# Reviewing a minibinder interface on a Bacillales acetyltransferase

The target is an acetyltransferase from Bacillales, possibly one domain of a larger protein.

Target sequence: MDSRVQIREIEQLDVEVLHGLSTLLIDVVNDGASIGFLPPLDRKMADGYWAAVLQPEVRMWVALVDNQVCGTIQLHLAQKPNALHRAEVAKLMVHPSQRRMGIAKGLLRVVEDCAHDEERSLLVLDTREGDPSNLLYQSYGYMEAGRIPEFTKSADGDYHATVIYYKKL

Starting binder, 67 residues: SLSPRSKEIMKVLNVMEDIVATIITFLLEKFEESKGKGDKAGMKKYSYMLQVQMFLMREIERQAKAQ

A model of the two together, with the target as the first chain:
Amino acid sequence: MDSRVQIREIEQLDVEVLHGLSTLLIDVVNDGASIGFLPPLDRKMADGYWAAVLQPEVRMWVALVDNQVCGTIQLHLAQKPNALHRAEVAKLMVHPSQRRMGIAKGLLRVVEDCAHDEERSLLVLDTREGDPSNLLYQSYGYMEAGRIPEFTKSADGDYHATVIYYKKL
Amino acid sequence: SLSPRSKEIMKVLNVMEDIVATIITFLLEKFEESKGKGDKAGMKKYSYMLQVQMFLMREIERQAKAQ
């Protein structure tokens, strides 16, 4: 990971981080990311999403370069009594202008360290079939569990499968 | 599926979410204006007001999940 990248856990959103996260979300969605939003995404919708994100079971990190938010990741700790051993990795995104700095790798590392510390031995996630993230997760030891066809709609109106991954820690 | 009562509650929560999101966006704009003018008292005020609105947004989301 590039030495200019700082990764920080967010326990409370301040104004600067909220603004940076909304800009990040808008930019990655406009670049075609499949993370639950369709372009165009207005700032009000982005602000509203981030304002609600830090529920008790959610842990979140940001990556900063020159004090600007350039990436983020979430860990959703499962809450059902029979599922306290697992967690979901969600909303991994890196700003298109800041790729090739090892940001995604660094974000995955801190999320997995947190999962270990929270005694979560099973991580699950899904990502759109065909996205570069598939290779990223595979390279970090995530195993494909299956695919669900027509899971998401892209901006061009086409439907895409999601690929479900897991990793035993 | 949601009960008729839960559907009505969700309609109210969606309206509240839209209102609070509008306020959040406004407060962020006012914060940026204060920052651009070097108005530290304004920055502190709008930051505090924003924290209150984010608390409300988290509660709205929690109520929505309970449906």
């Amino acid at each position: 990971m590039d030495s200019r990248v700082q990764i920080r856990e967010i326990e409370q959103l301040d104004v600067e981080v909220l603004h940076g996260l909304s800009t990040l979300l808008i930019d990655v969605v406009n670049d075609g990311a499949s993370i639950g939003f369709l372009p165009p995404l207005d700032r009000k919708m982005a602000d509203g999403y981030w304002a609600a994100v830090l529920q008790p079971e959610v842990r979140m990190w940001v990556a900063l370069v020159d004090n600007q938010v350039c990436g983020t990741i979430q860990l959703h700790l499962a809450q059902k009594p029979n599922a306290l051993h697992r967690a979901e990795v969600a909303k991994l995104m890196v700003h298109p202008s800041q790729r090739r700095m090892g940001i995604a790798k660094g974000l995955l590392r801190v999320v997995e360290d947190c999962a270990h510390d929270e005694e979560r031995s099973l991580l699950v996630l899904d990502t759109r079939e065909g996205d570069p993230s598939n290779l990223l997760y595979q390279s970090y030891g995530y195993m494909e569990a299956g695919r669900i066809p027509e899971f998401t709609k892209s901006a061009d109106g086409d439907y895409h499968a999601t690929v479900i991954y897991y990793k035993k820690l | 599926s949601l009960s008729p009562r839960s559907k009505e509650i969700m309609k109210v929560l969606n309206v509240m979410e839209d209102i609070v999101a509008t306020i959040i966006t406004f407060l962020l704009e006012k914060f940026e204006e204060s920052k651009g003018k070097g108005d530290k008292a304004g920055m502190k005020k709008y930051s505090y007001m924003l924290q209150v609105q984010m608390f409300l947004m988290r509660e709205i989301e929690r109520q929505a999940k309970a449906q």

The site spans two target helices and their neighboring loops. One helix carries Val15, Glu16, Leu18 and His19, with Leu13 in the loop before it. The other carries Lys44, Asp47, Ala51 and Ala52 and leads into a loop containing Leu54, Gln55 and Glu57. The binder meets this surface with two helices of its own.

All structures and outcomes here come from computation, and none has been measured. Each mutant is compared with the parent, meaning the best design up to that point.

## Contacts around target Val15, Asp47 and Glu57

The first mutant is Leu28Trp+Lys65Glu. Leu28, on the binder's first helix, rests against target Val15, Leu18 and Asp47, while Lys65, on its second helix, forms a salt bridge with target Glu57. Predicted binding is greatly reduced. The tryptophan touches target Val15 and His19, and both it and binder Leu50 are out of contact with target Leu18. The glutamate puts a negative charge beside target Glu57. Disturbed packing and repulsion are both plausible causes, and this mutant cannot separate them.

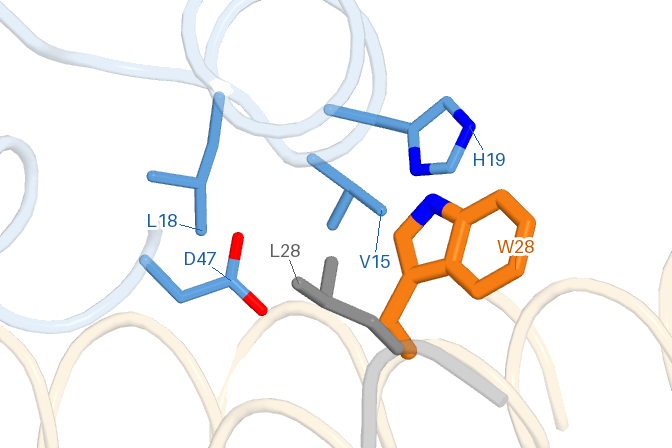
Leu28Trp beside target Val15, Leu18, His19 and Asp47, with the old side chain in gray, the new one in orange and target residues in blue. Here and below, any dashes link polar atoms that lie close in one sampled model; the description keeps to bonds found in a majority of the models.

Thr25Glu replaces a first-helix threonine that hydrogen-bonds to target Asp47. The result is a large predicted loss. The binder cannot be placed reliably, so its new contacts are unknown. A likely explanation is that a small hydrogen-bond donor has become a longer, negatively charged side chain facing another acid.

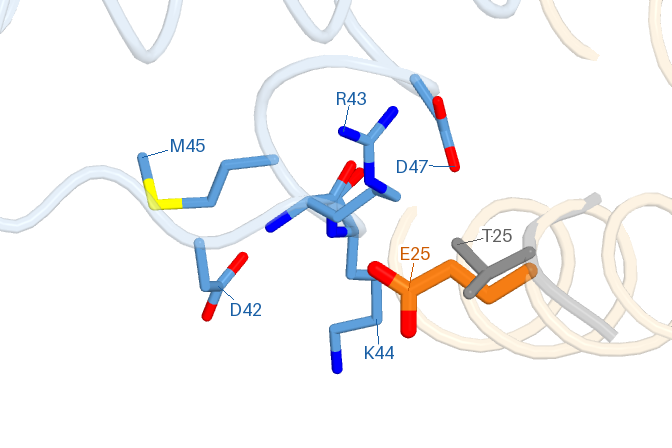
Thr25Glu laid onto the parent's pose, with target Asp42, Arg43, Lys44, Met45 and Asp47.

Arg58Asn alters the binder's second helix, where arginine lies against target Ala52 and Leu54 and makes a backbone hydrogen bond to target Gln55. Predicted binding is sharply reduced. Asparagine keeps that bond and adds others to target Gln55 and the backbone of target Ala51, but the arginine's packing is gone, and binder Met54 loses contact with target Ala51. The added hydrogen bonds appear to be a poor exchange for nonpolar contact.

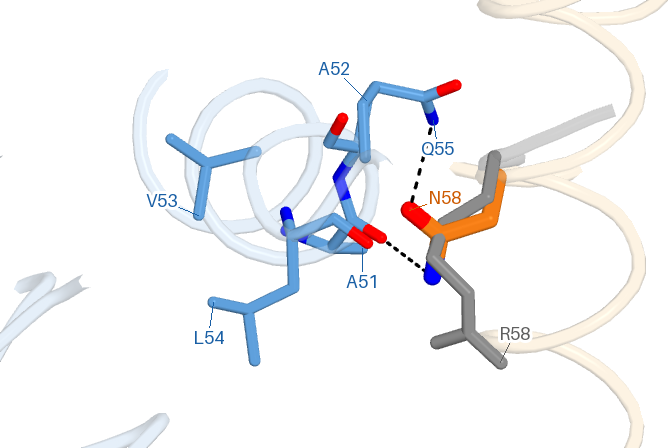
Arg58Asn with target Ala51, Ala52, Val53, Leu54 and Gln55.

## Target Glu16 and the surface around Ala52

Phe31Tyr+Arg58Asn pairs the same asparagine with a substitution at first-helix Phe31, whose ring touches target Val15. Predicted binding is reduced. The tyrosine keeps that contact and hydrogen-bonds to target Glu16, while the asparagine holds only the backbone bond to target Gln55. The loss is milder than with Arg58Asn alone, which suggests that tyrosine partly compensates.

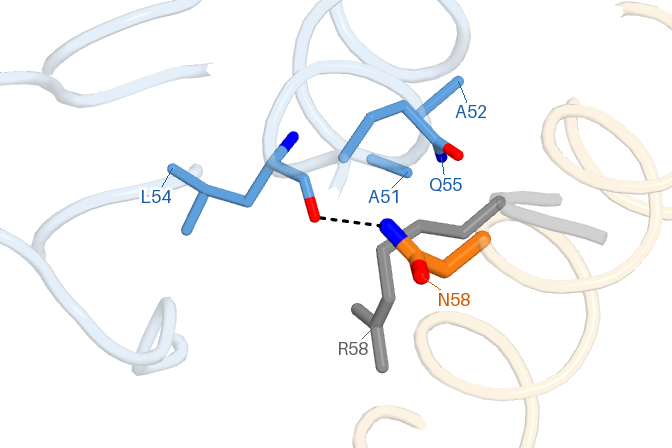
The Arg58Asn substitution of the double mutant, with target Ala51, Ala52, Leu54 and Gln55.

Lys35His changes the first-helix lysine that forms a salt bridge with target Glu16. A large predicted loss follows. Histidine makes no lasting contact with the target, probably because it is shorter and mostly uncharged. Binder Glu32 is no longer close to the like charge of target Glu16, but any relief seems too small to offset the missing bridge.

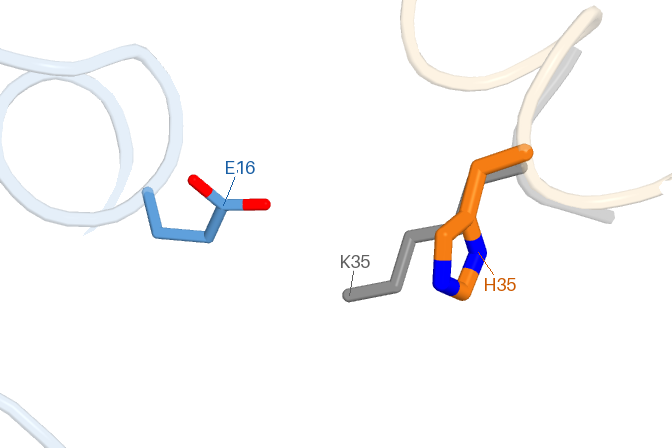
Lys35His with target Glu16.

Arg58Phe puts an aromatic ring where arginine meets target Ala52 and Leu54. Predicted binding is greatly reduced, and the model gives no dependable arrangement of the complex. Hydrophobicity alone is apparently insufficient here, perhaps because a broad, rigid ring fits poorly.

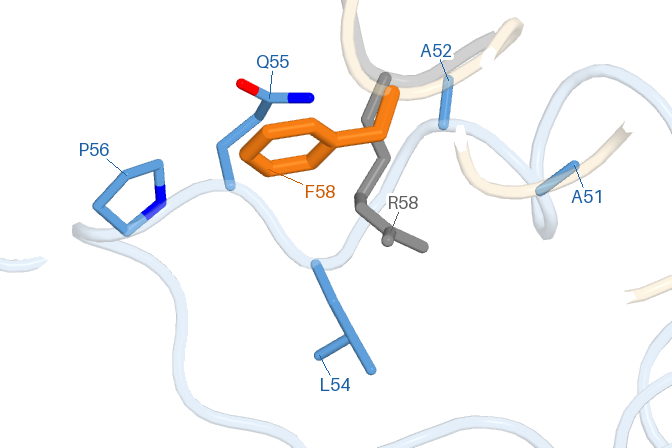
Arg58Phe with target Ala51, Ala52, Leu54, Gln55 and Pro56.

Leu28Tyr+Met57Gly alters both binder helices. The leucine contacts target Val15, Leu18 and Asp47, and the methionine covers target Ala51 and Ala52. This mutant shows a large predicted loss, and its placement is too uncertain to assign contacts. Tyrosine may crowd the leucine's site, while glycine removes a packing side chain and tends to destabilize helices. Either or both could be responsible.

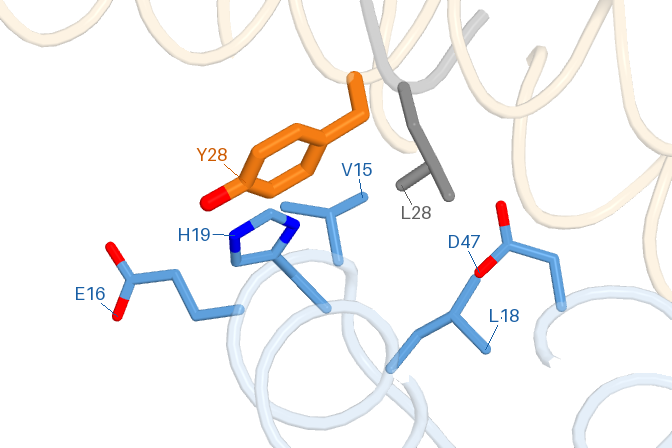
Leu28Tyr with target Val15, Glu16, Leu18, His19 and Asp47.

Phe31Tyr+Phe55Ala changes the ring on target Val15 together with a second-helix phenylalanine that has no steady target contact. Predicted binding is improved, and this mutant becomes the parent. The tyrosine again stays on target Val15 and hydrogen-bonds to target Glu16, while the alanine remains out of contact. The new bond is an appealing explanation, consistent with the earlier tyrosine mutant, although an indirect contribution from Phe55Ala cannot be excluded.

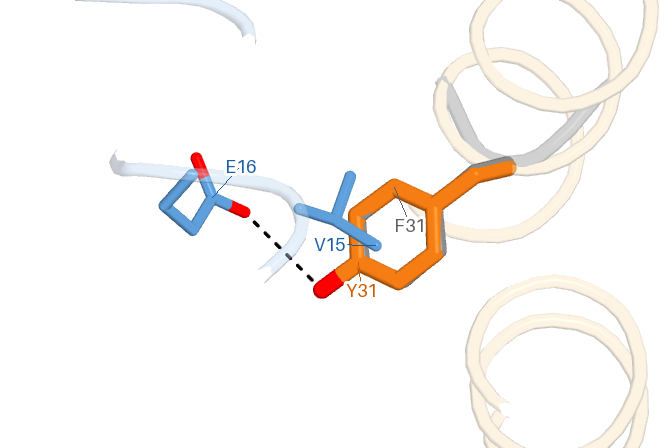
Phe31Tyr with target Val15 and Glu16.

Tyr31Phe+Lys35His replaces the two binder residues that now engage target Glu16, one by a hydrogen bond and the other by a salt bridge. The predicted loss is large. Phenylalanine still touches target Val15, but both polar interactions disappear. Together with the single Lys35His mutant, this points to target Glu16 as an important anchor.

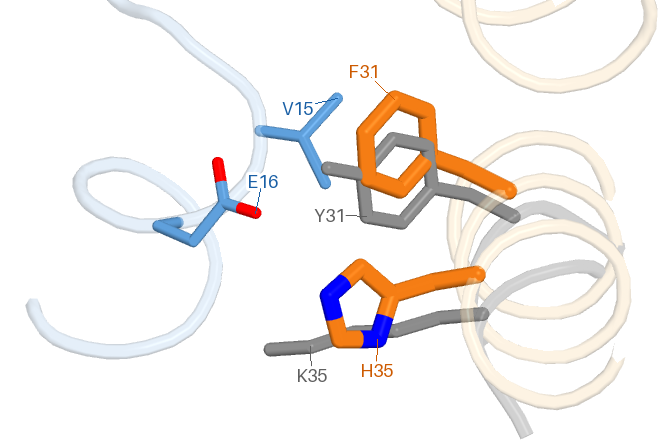
Tyr31Phe+Lys35His with target Val15 and Glu16.

Met57Tyr exchanges the flexible side chain lying over target Ala51 and Ala52 for an aromatic one. Predicted binding is sharply reduced, with no trustworthy placement of the binder. The two alanines form a surface close to the target's backbone, which methionine may follow more easily than a ring can.

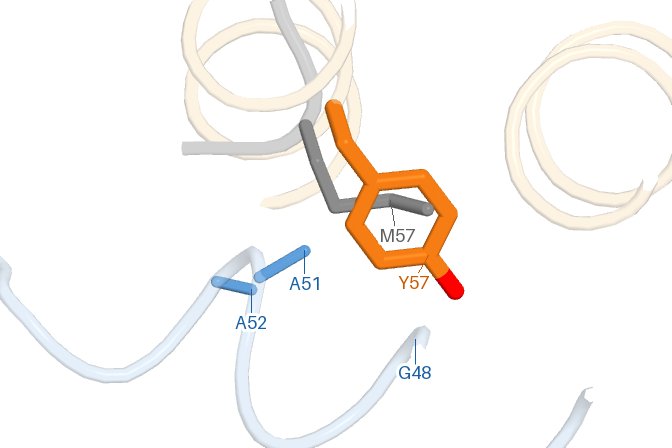
Met57Tyr with target Gly48, Ala51 and Ala52.

Met57Trp presents a larger ring system to the same two target alanines. It also brings a large predicted loss and leaves the arrangement of the complex uncertain. No contacts are available to confirm a cause, but both aromatic results fit a site with little tolerance for rigid bulk.

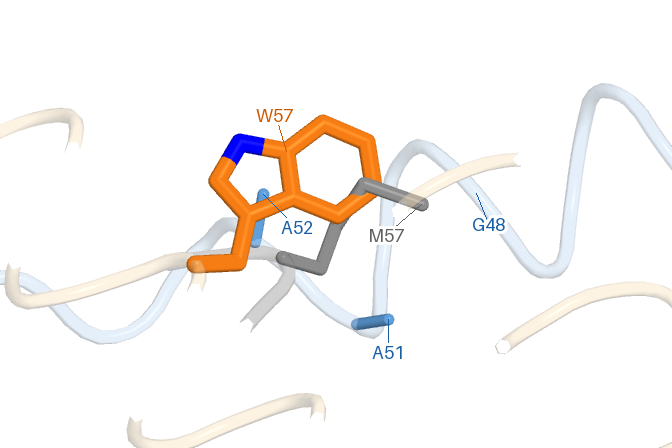
Met57Trp with target Gly48, Ala51 and Ala52.

## The binder's second helix, from target Gln12 to Gln55

Gln51Asn shortens a binder side chain that touches target Gln12 and hydrogen-bonds both to it and to the backbone of target Leu13. Predicted binding is essentially unchanged, and the parent keeps glutamine. Asparagine only grazes those two residues, and binder Leu50 loses contact with target Leu18. The glutamine's bonds seem to add little, perhaps because water can replace them.

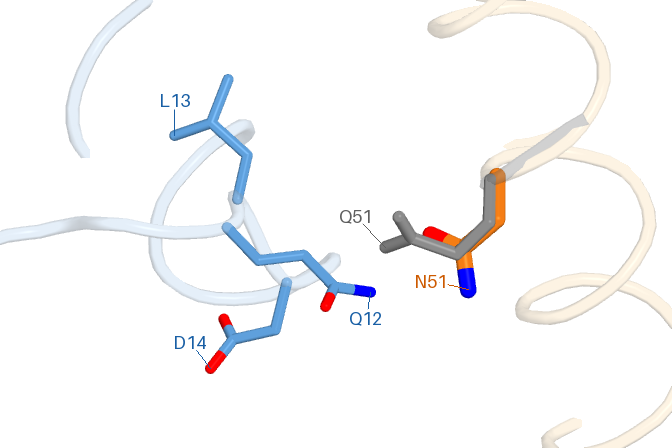
Gln51Asn with target Gln12, Leu13 and Asp14.

Leu50Ala trims a binder leucine that sits against target Val15 and Leu18. The outcome is a predicted gain, and the substitution is carried forward. Alanine only brushes target Val15, but other contacts appear: binder Ser47 with target Val15, binder Met54 with target Leu18, and packing of binder Tyr31 against target Glu16. Binder Glu32 is no longer near that acid, while binder Ile24 and Gln51 give up packing on target Asp47 and Gln12, respectively. The smaller side chain probably lets the surrounding interface settle into a better fit.

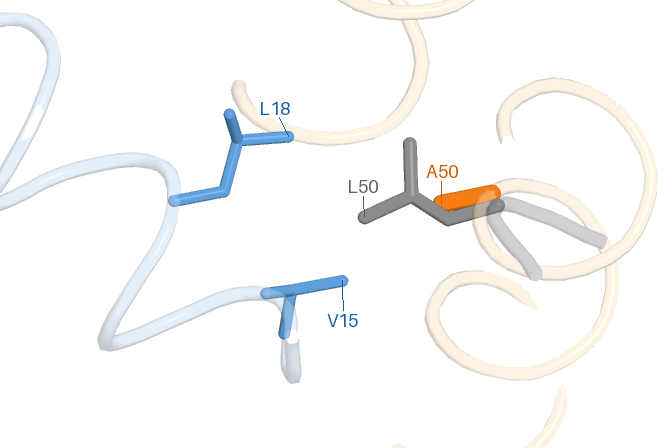
Leu50Ala with target Val15 and Leu18.

Arg58Gly removes the side chain that contacts target Ala52 and Leu54. Predicted binding is reduced. The backbone bond to target Gln55 survives, but the packing does not. Farther away, binder Ala21 leaves target Lys44, and binder Gln51 loses its hydrogen bonds. A side chain at position 58 may therefore help to seat the whole binder.

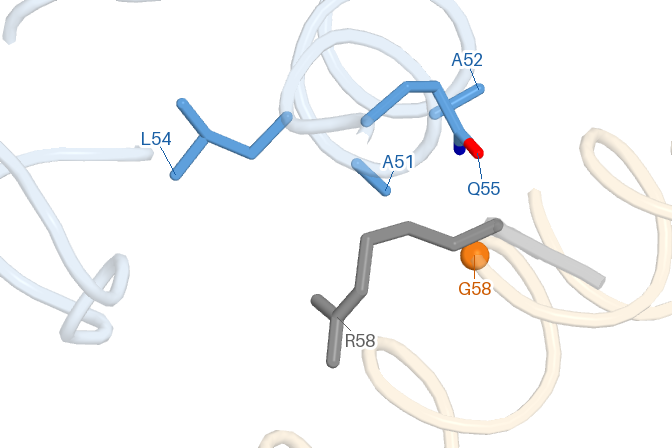
Arg58Gly with target Ala51, Ala52, Leu54 and Gln55.

Arg58Ile offers target Ala52 and Leu54 a branched hydrocarbon in place of arginine. Predicted binding stays about the same, so arginine is retained. Isoleucine preserves both contacts and the backbone bond to target Gln55. This suggests that arginine serves mainly through its aliphatic portion and that its charge is dispensable. Binder Met54 loses target Ala51 here too, so that change alone is unlikely to explain the Arg58Asn result.

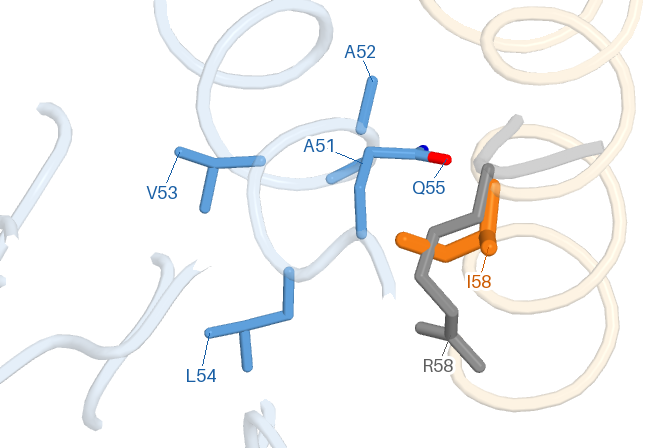
Arg58Ile with target Ala51, Ala52, Val53, Leu54 and Gln55.

## The flanks at target Glu16, His19 and Glu57

Glu32Phe replaces a first-helix glutamate that has no steady target contact in this parent, though it lies near target Glu16 in earlier ones. Predicted binding is improved, making this mutant the parent. The ring lies against target Glu16 and His19. The gain may reflect this added packing, the removal of negative charge near an acidic target residue, or both.

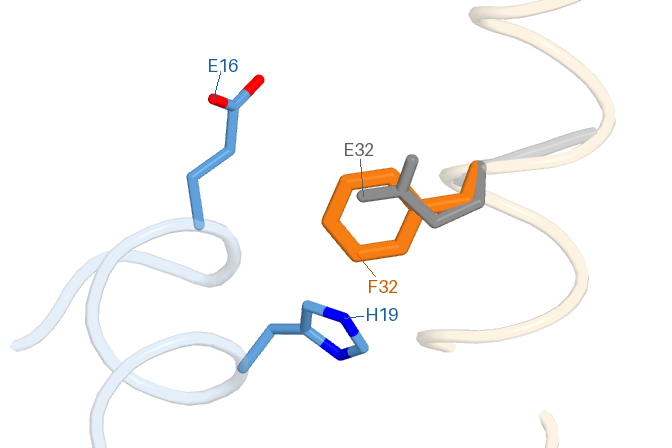
Glu32Phe with target Glu16 and His19.

Tyr31Asp substitutes for the ring that covers target Val15 and Glu16 and hydrogen-bonds to the latter. There is a large predicted loss. Aspartate scarcely reaches target Val15, and binder Phe32 also loses contact with target Glu16. A short acid probably suits neither the nonpolar valine nor the negatively charged glutamate.

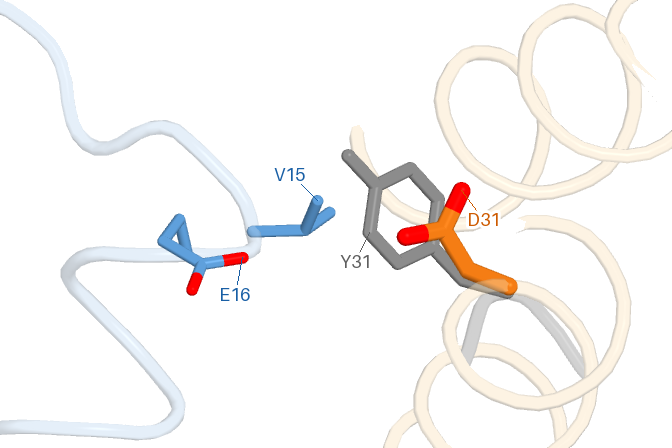
Tyr31Asp with target Val15 and Glu16.

Lys65Arg changes the binder's salt-bridge partner for target Glu57. Predicted binding is effectively unchanged, and lysine stays. Arginine maintains the bridge and adds a contact with target Gln55 without evident benefit, so either positive side chain appears adequate.

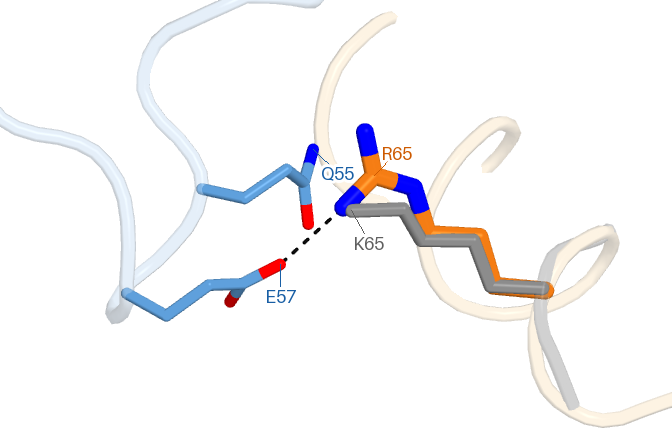
Lys65Arg with target Gln55 and Glu57.

Phe32Leu puts a smaller hydrophobic residue in place of the ring on target Glu16 and His19. No clear predicted gain or loss results, and the parent keeps phenylalanine. Leucine touches only target His19, which suggests that neither aromaticity nor packing on target Glu16 is essential at this position.

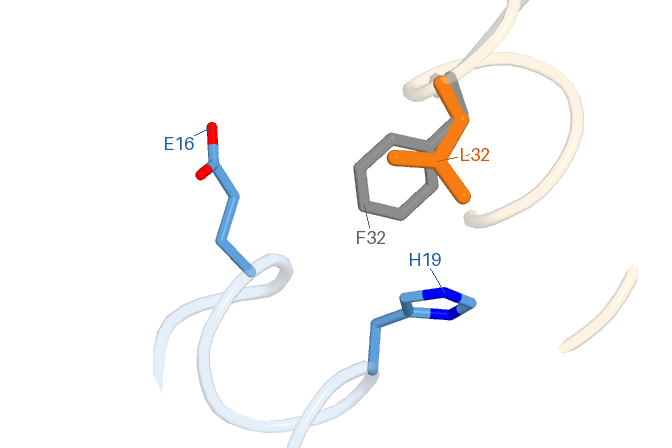
Phe32Leu with target Glu16 and His19.

## The interface as a whole

The best design carries Phe31Tyr+Glu32Phe+Leu50Ala+Phe55Ala. Its predicted binding is greatly improved over the starting binder, and its interface is modelled with confidence.

Final sequence: SLSPRSKEIMKVLNVMEDIVATIITFLLEKYFESKGKGDKAGMKKYSYMAQVQMALMREIERQAKAQ

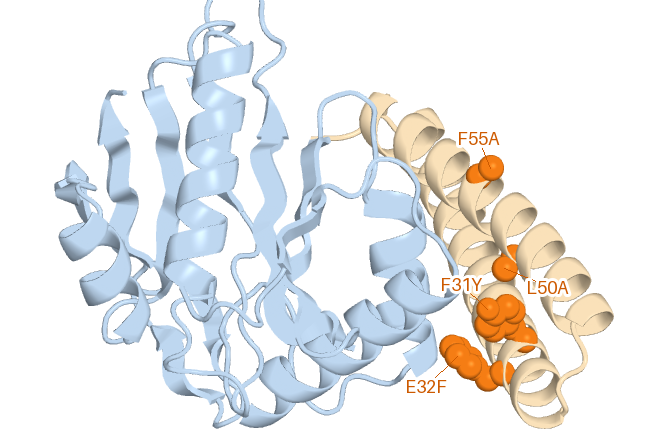
The final complex, with the target in pale blue, the binder in pale orange and side chains that differ from the start as orange spheres.

On the binder's first helix, the predictions favor surrounding target Val15, Glu16 and His19 with complementary side chains: tyrosine at 31 for packing and a hydrogen bond, phenylalanine or leucine at 32, and lysine at 35 for the salt bridge. Threonine at 25 suits target Asp47. Leucine remains the supported choice at 28, although its aromatic replacements appear only in double mutants. The salt bridge from binder Asp18 to target Lys44 persists, but no substitution tests it.

On the second helix, they favor alanine over leucine at 50, which accompanies broader contact of binder Met54 with target Leu13, Leu18 and Ala51. Around target Ala52, the preference is for aliphatic packing from methionine at 57 and arginine or isoleucine at 58. Position 65 accepts lysine or arginine opposite target Glu57, and position 51 tolerates a shorter amide.

The predictions disfavor acids at binder positions 25 and 31, and possibly 65, all of which face acidic target residues. They also argue against histidine at 35, aromatic rings at 57 or 58, and asparagine or glycine at 58, which give up the packing on target Ala52 and Leu54.